Point mutations in a minibinder against an archaeal cupin domain protein

The target was a cupin type-2 domain-containing protein from Archaea.

Target sequence: MSRIEVVRGSELGVGDSTQGIIRRKAFDSETAIVSLSQVAPGIVSGWHHHGTRQLYGFIVSGRLQLEYFLSKQEIADLNVGDFFYIPAELVHRDLNPNKDRELVVVNILVGSGPAVINVDSPSGKIR

Starting minibinder sequence: SRRLVTAADVYEFVNGAQDALVNGDPSREELEAMLREAEEMLARLDPAVSDAVRGILQSAIREFRKQLAQQ

The predicted pose of the binder on its target:
Amino acid sequence: MSRIEVVRGSELGVGDSTQGIIRRKAFDSETAIVSLSQVAPGIVSGWHHHGTRQLYGFIVSGRLQLEYFLSKQEIADLNVGDFFYIPAELVHRDLNPNKDRELVVVNILVGSGPAVINVDSPSGKIR
Amino acid sequence: SRRLVTAADVYEFVNGAQDALVNGDPSREELEAMLREAEEMLARLDPAVSDAVRGILQSAIREFRKQLAQQ
């Protein structure tokens, strides 16, 4: 079939948009999107989810707080070297709590459909 | 102005430009203006910024050029 494909960091394409998150893509196939998310110091992103896609992530640098709601507010606090998983349809937002350091995250979105669906508020709490 | 472009400047510019590219269907003139601004930013970019920040700006420039070529 094909050769081993390499995408250089200087070759990343523009990804989907969420307020406060810059996304760039390395691969966009029938079954997966592999992307890089970047969040400036102190920024809190808009609320979003990934539709039917499941997301597996890894913290390349900085610190990430993922805020979401079940019965109450939940926060997953992640540091360099941590892996994480976001299930399909789970509304969340990204916070970079560091005032001086960029957040860089690798994401693998598994499945098909829209990569990002931006929403006005946590869907688990419609009010 | 002559001050160096910071990481914060890059993030602000690219976040707005990326939204326009995805959602705004920019005109040729708008793409040209965004490309000019991005190239000026790159020329004045603080050399201390990370490769990640530089990469954000370079990816935007490539996308502006790509869309202009499709016009």

None of these binders was made or assayed, so all structures and effects on binding are computed predictions.

1. Tyr11Trp and Arg62Leu together gave a large predicted loss of affinity relative to the starting design. Binder Tyr11, in helix 1, had rested against target Ile22, Gln38, Val39, Ala40 and Glu102. Binder Arg62, in helix 3, had hydrogen-bonded to the target backbone at Ser10 and Leu12 and lain against Glu11. The double mutant could not be placed reliably on the target, and the loss could not be assigned to either mutation alone.

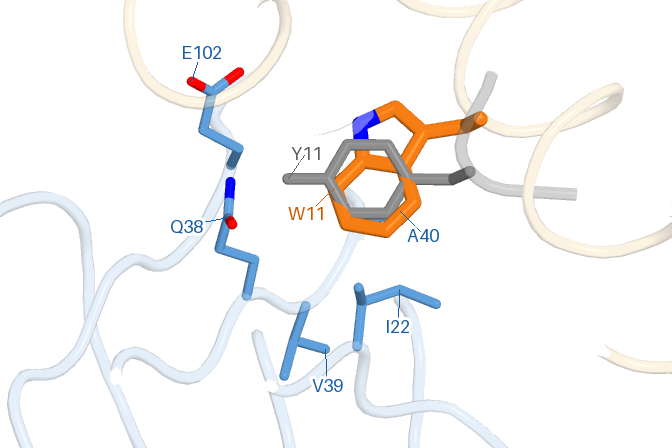
Tyr11Trp beside target Ile22, Gln38, Val39, Ala40 and Glu102, with the old side chain gray, the new one orange and target residues blue. Each close-up shows one of several predicted models, with close polar atoms joined by dashes; the text counts only contacts that most of the models share.

2. Ser50Thr was expected to enhance affinity and was carried forward. In this binder loop, serine had only grazed target Glu102, whereas threonine formed a hydrogen bond with it. Its branched side chain may have held the hydroxyl in a better orientation. The gain came although binder Asn15 lost a hydrogen bond to the backbone of target Ile21, and binder Val53 lost its packing against Glu102.

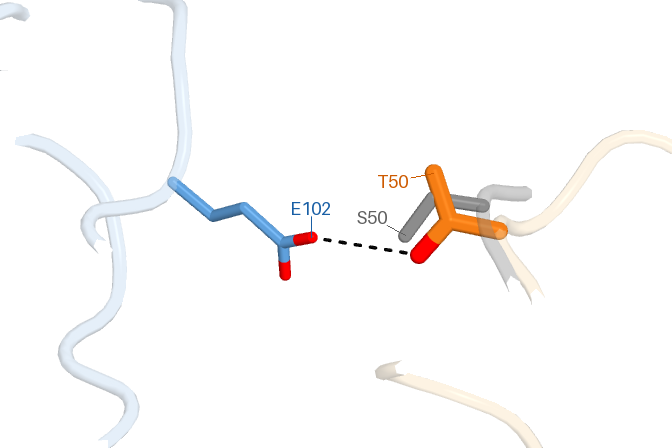
Ser50Thr with target Glu102.

3. With Asp19Tyr, predicted affinity was lower than for design 2, the best design so far. Both side chains at this helix 1 position made only marginal contact with target Ser17. The aromatic ring thus added no packing, but the contacts did not explain the loss.

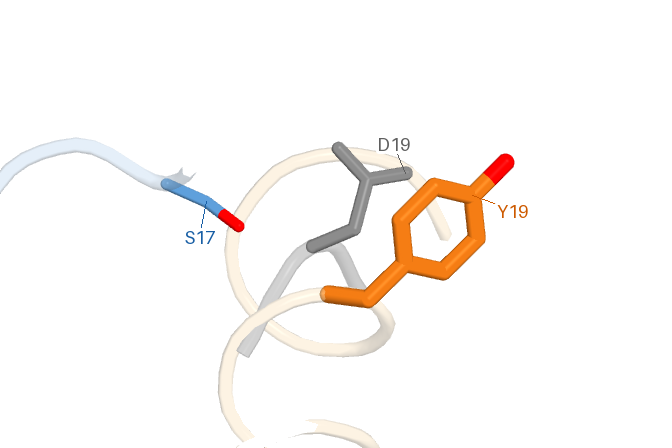
Asp19Tyr near target Ser17.

4. Arg62Ser was predicted to destabilize the complex. The hydrogen bonds to the target backbone at Ser10 and Leu12 disappeared, as did the packing against Glu11, and serine made no lasting contact in their place. It was probably too short to reach this target loop.

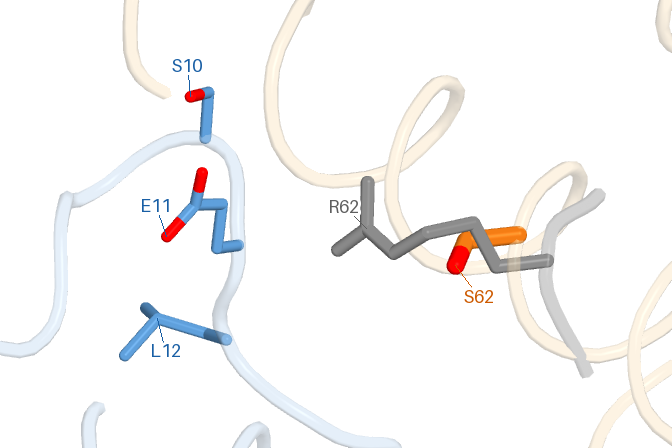
Arg62Ser with target Ser10, Glu11 and Leu12.

5. Ser59Phe left predicted affinity about the same and was not kept. The helix 3 serine had hydrogen-bonded to the backbone of target Leu12 and leaned on Arg24, while phenylalanine lay across target Gly13, Val14 and Arg24. Binder Tyr11 and Asn15 gained hydrogen bonds, but binder Gly55 and Ile56 each lost a contact, so the changes may have offset one another.

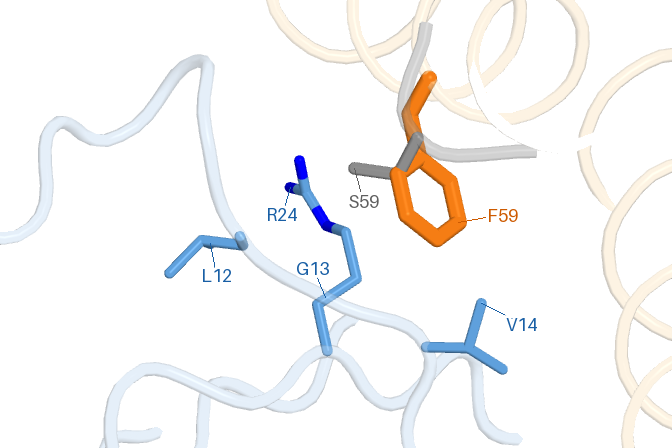
Ser59Phe among target Leu12, Gly13, Val14 and Arg24.

6. Arg62His was expected to reduce affinity. No dependable binding geometry emerged for this design. Histidine can donate a hydrogen bond, but it probably lacked the reach and the multiple donors that let arginine bridge the backbone of target Ser10 and Leu12.

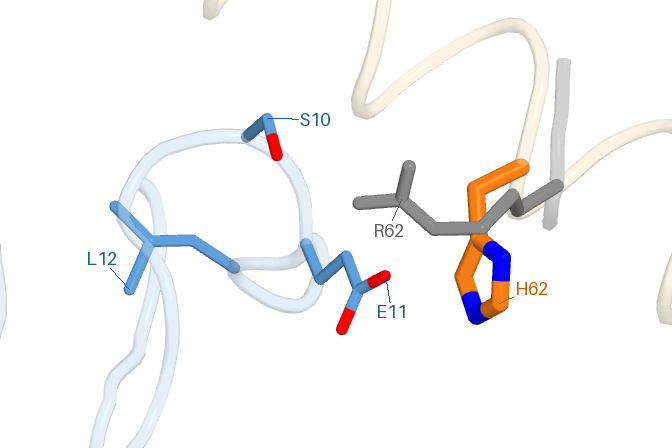
Arg62His beside target Ser10, Glu11 and Leu12.

7. Asp19Glu made no appreciable difference to predicted affinity, and design 2 remained the best design so far. The longer glutamate hydrogen-bonded to target Ser17, which aspartate had only brushed. Such a bond may be worth little when both partners could otherwise bond to water.

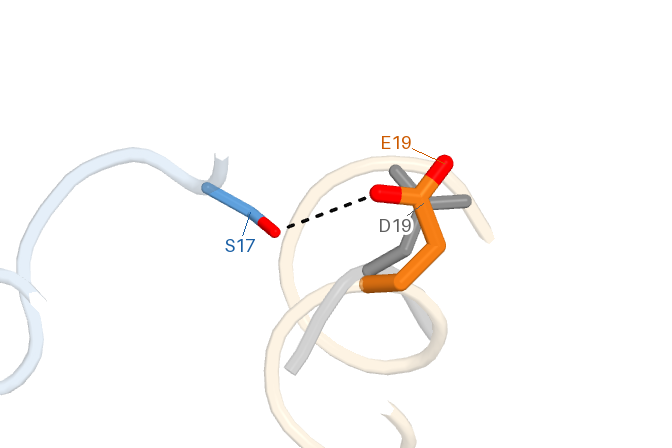
Asp19Glu with target Ser17.

8. Combining Val14Trp with Ile56Gln was predicted to destabilize the complex severely. Binder Val14 in helix 1 and Ile56 in helix 3 had both packed against target Ile22, and Ile56 also met target Gln38. The mutant had no reliable placement. Tryptophan may have crowded the site, and glutamine may have weakened a nonpolar contact, but their effects were not separated.

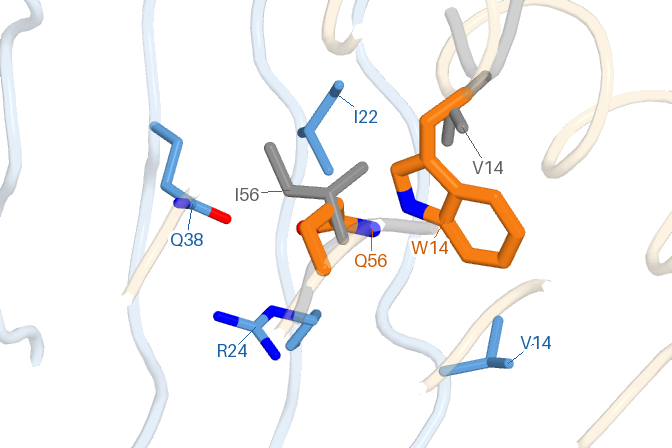
Binder mutations Val14Trp and Ile56Gln with target Val14, Ile22, Arg24 and Gln38.

9. Predicted affinity was far lower with Gln18Lys. The helix 1 glutamine had sat against target Ser17 and Ile22, and the lysine design could not be positioned with confidence. A neutral amide both donates and accepts hydrogen bonds, so it plausibly suited this stretch of the target better than a charged amine that only donates them.

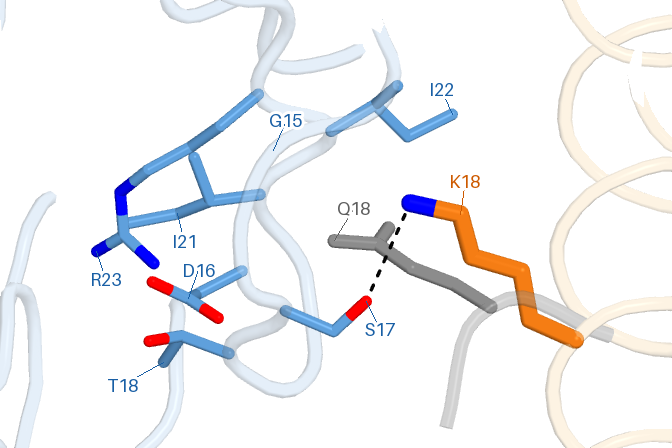
Gln18Lys with target residues including Ser17, Ile21, Ile22 and Arg23.

10. Ala52Asn brought a predicted gain over design 2, making this the best design so far. The backbone of the helix 3 alanine had hydrogen-bonded to target Arg24 and Gln38, and with asparagine only the bond to Gln38 remained. These contacts did not account for the improvement.

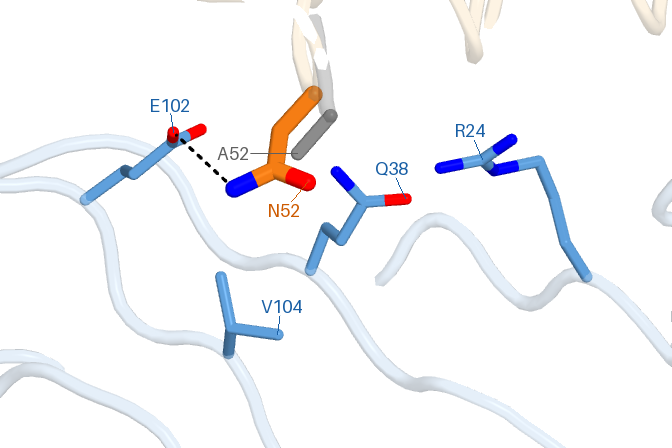
Ala52Asn among target Arg24, Gln38, Glu102 and Val104.

11. Ala60Leu was expected to reduce affinity greatly relative to design 10. Both residues at this helix 3 position scarcely reached target Val14. The lost contacts were instead in helix 1: binder Asn15 gave up a hydrogen bond to the backbone of target Gly20, and binder Gln18 and Leu21 no longer packed against target Ser17 and Val14, respectively. The larger side chain may have displaced that helix.

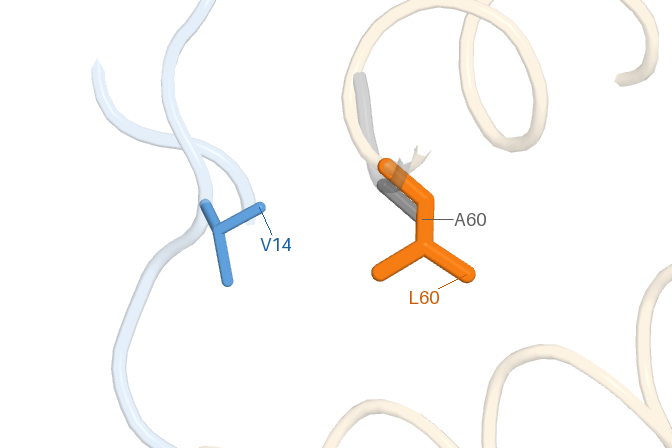
Ala60Leu near target Val14.

12. Val14Gly together with Ala60Leu produced a large predicted gain over design 10, and both mutations were carried forward. Direct contacts did not explain it: glycine gave up most of valine's packing against target Ile22, and Leu60 still only grazed target Val14. Elsewhere, the backbone of binder Asn52 gained a hydrogen bond to target Arg24, and binder Val22 lost its packing against target Asp16. Comparison with design 11 showed that Gly14 was strongly favored once Leu60 was present, perhaps because removing the valine made room for leucine between the helices. Val14Gly was not examined alone.

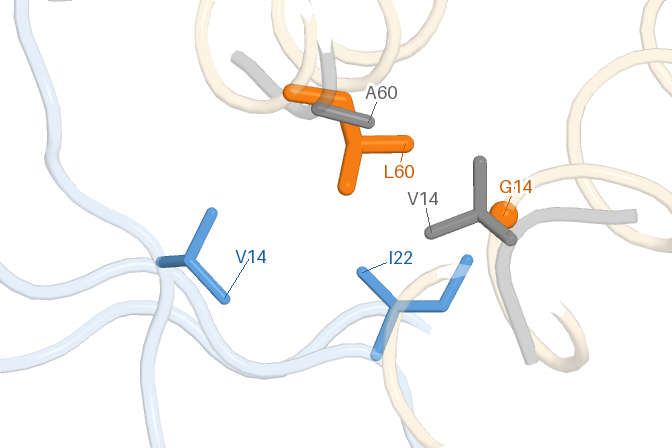
Binder mutations Val14Gly and Ala60Leu with target Val14 and Ile22.

13. A large predicted loss relative to design 12 followed from Tyr11Lys. Tyrosine had covered target Ile22, Gln38, Val39, Ala40 and Glu102 and hydrogen-bonded to the last of these. The lysine design yielded no trustworthy bound arrangement. Although lysine could in principle pair with the glutamate, its flexible chain was probably a poor substitute for a broad ring.

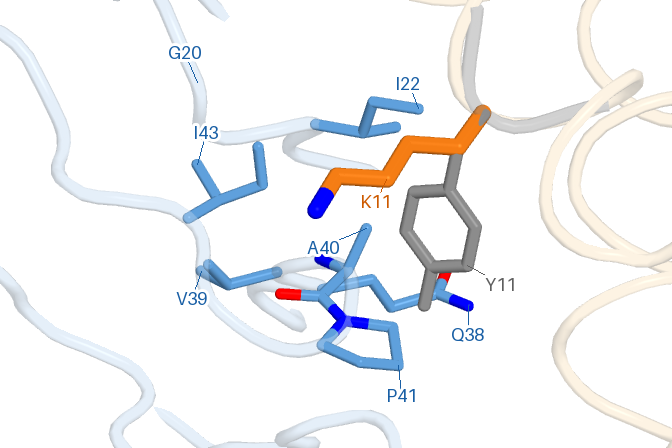
Tyr11Lys, laid onto the earlier design's pose, with target residues including Ile22, Gln38, Val39 and Ala40.

14. Val53Ala was predicted to be roughly neutral and was not retained. Either residue in helix 3 made only slight contact with target Gln38 and Glu102, suggesting that the side chain contributed little. New contacts elsewhere, including a hydrogen bond from binder Tyr11 to target Gln38, brought no net benefit.

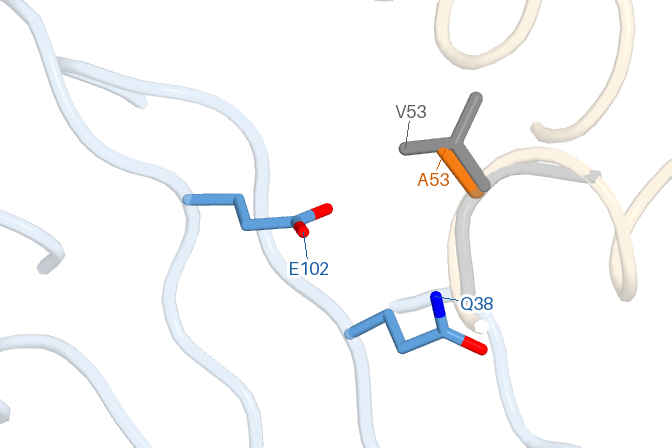
Val53Ala near target Gln38 and Glu102.

15. With Asn15Asp and Thr50Ser, predicted affinity was essentially unchanged, and neither mutation was kept. Binder Asp15 preserved the hydrogen bond to the backbone of target Gly20 but not the packing against Ile22, while binder Ser50 lost the bond to target Glu102. Threonine may have mattered less here than in design 2, or aspartate may have compensated for its removal.

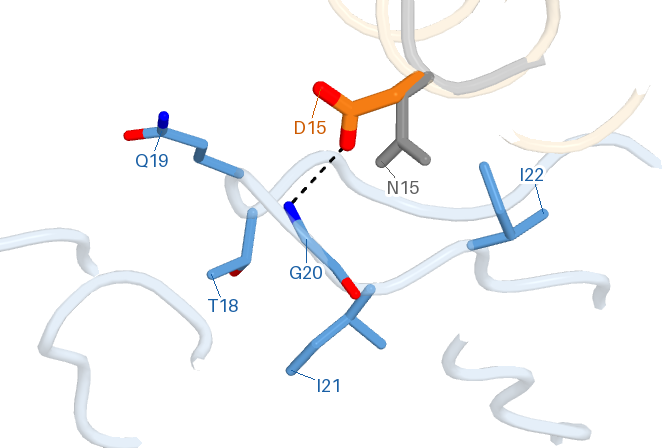
Asn15Asp beside target Thr18, Gln19, Gly20, Ile21 and Ile22.

16. The pair Leu60Glu and Arg62Lys was expected to reduce affinity. Binder position 60 stayed at the fringe of target Val14. Lysine bonded to the backbone of target Glu11 in place of arginine's bonds to Ser10 and Leu12, and binder Gly55 and Ser59 lost their hydrogen bonds to the target. A poorer hold on the loop or a charge between the binder helices could each have contributed.

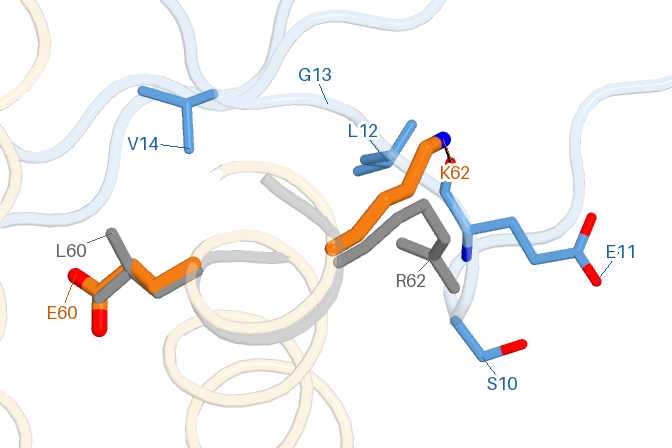
Leu60Glu and Arg62Lys with target Ser10 through Val14.

17. Gly55Trp gave neither a clear predicted gain nor a loss, and was not kept. The backbone of the helix 3 glycine had hydrogen-bonded to target Arg24, whereas tryptophan rested on target Gly9 and Ser10. Binder Asn52 exchanged its backbone bond to Arg24 for a side-chain bond, and binder Ser59 lost its bonds to target Leu12 and Arg24. Added packing may have balanced the lost polar contacts.

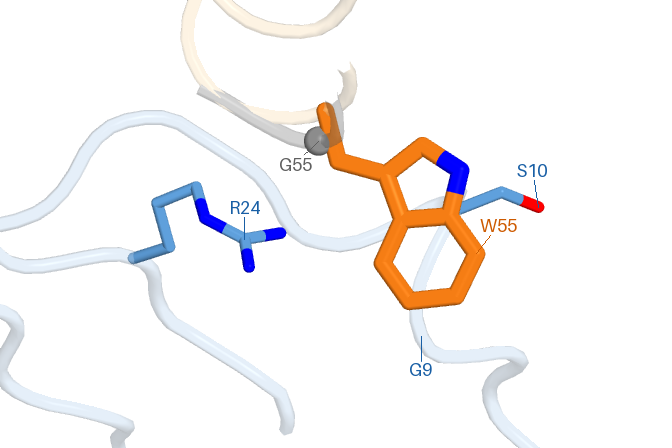
Gly55Trp with target Gly9, Ser10 and Arg24.

Design 12, carrying Val14Gly, Ser50Thr, Ala52Asn and Ala60Leu, was the best overall. Its predicted affinity was far higher than that of the starting design, and its interface was modelled with confidence.

Final sequence: SRRLVTAADVYEFGNGAQDALVNGDPSREELEAMLREAEEMLARLDPAVTDNVRGILQSLIREFRKQLAQQ

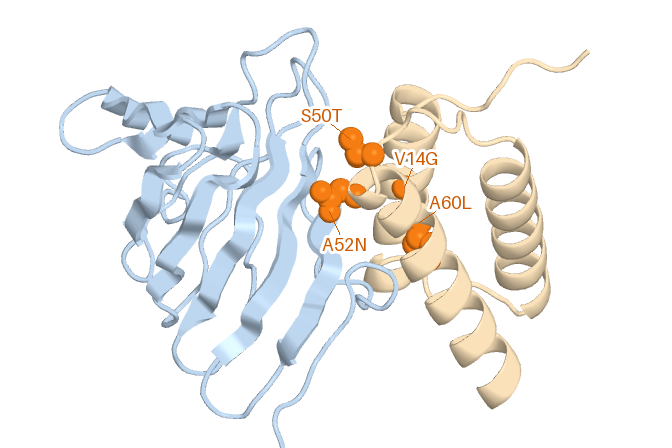
The whole final complex, with the target pale blue, the binder pale orange and side chains that differ from the start shown as orange spheres.

In helix 1 of the binder, the predictions favored a tyrosine ring at position 11, spanning the target surface around Ile22, Gln38 and Glu102. They also favored a neutral amide at position 18, where glutamine bonded to the backbone of target Ile21 and Arg23 in the final model. In helix 3, arginine at position 62 held the target loop from Ser10 to Leu12, and every design that replaced it fared worse. Binder Ile56 supplied nonpolar packing against target Ile22, while Asn15, Gly55 and Ser59 of the binder made hydrogen bonds but tolerated the replacements tried.

Asparagine was preferred to alanine at binder position 52, and threonine to serine at position 50 in at least one background. The predictions favored leucine at position 60 only when paired with glycine at position 14, which suggests that fit within the binder mattered alongside direct contact. They argued against combining binder Leu60 with Val14, and against lysine at position 11 or 18, tyrosine at position 19, Trp14 together with Gln56, and shorter side chains at position 62.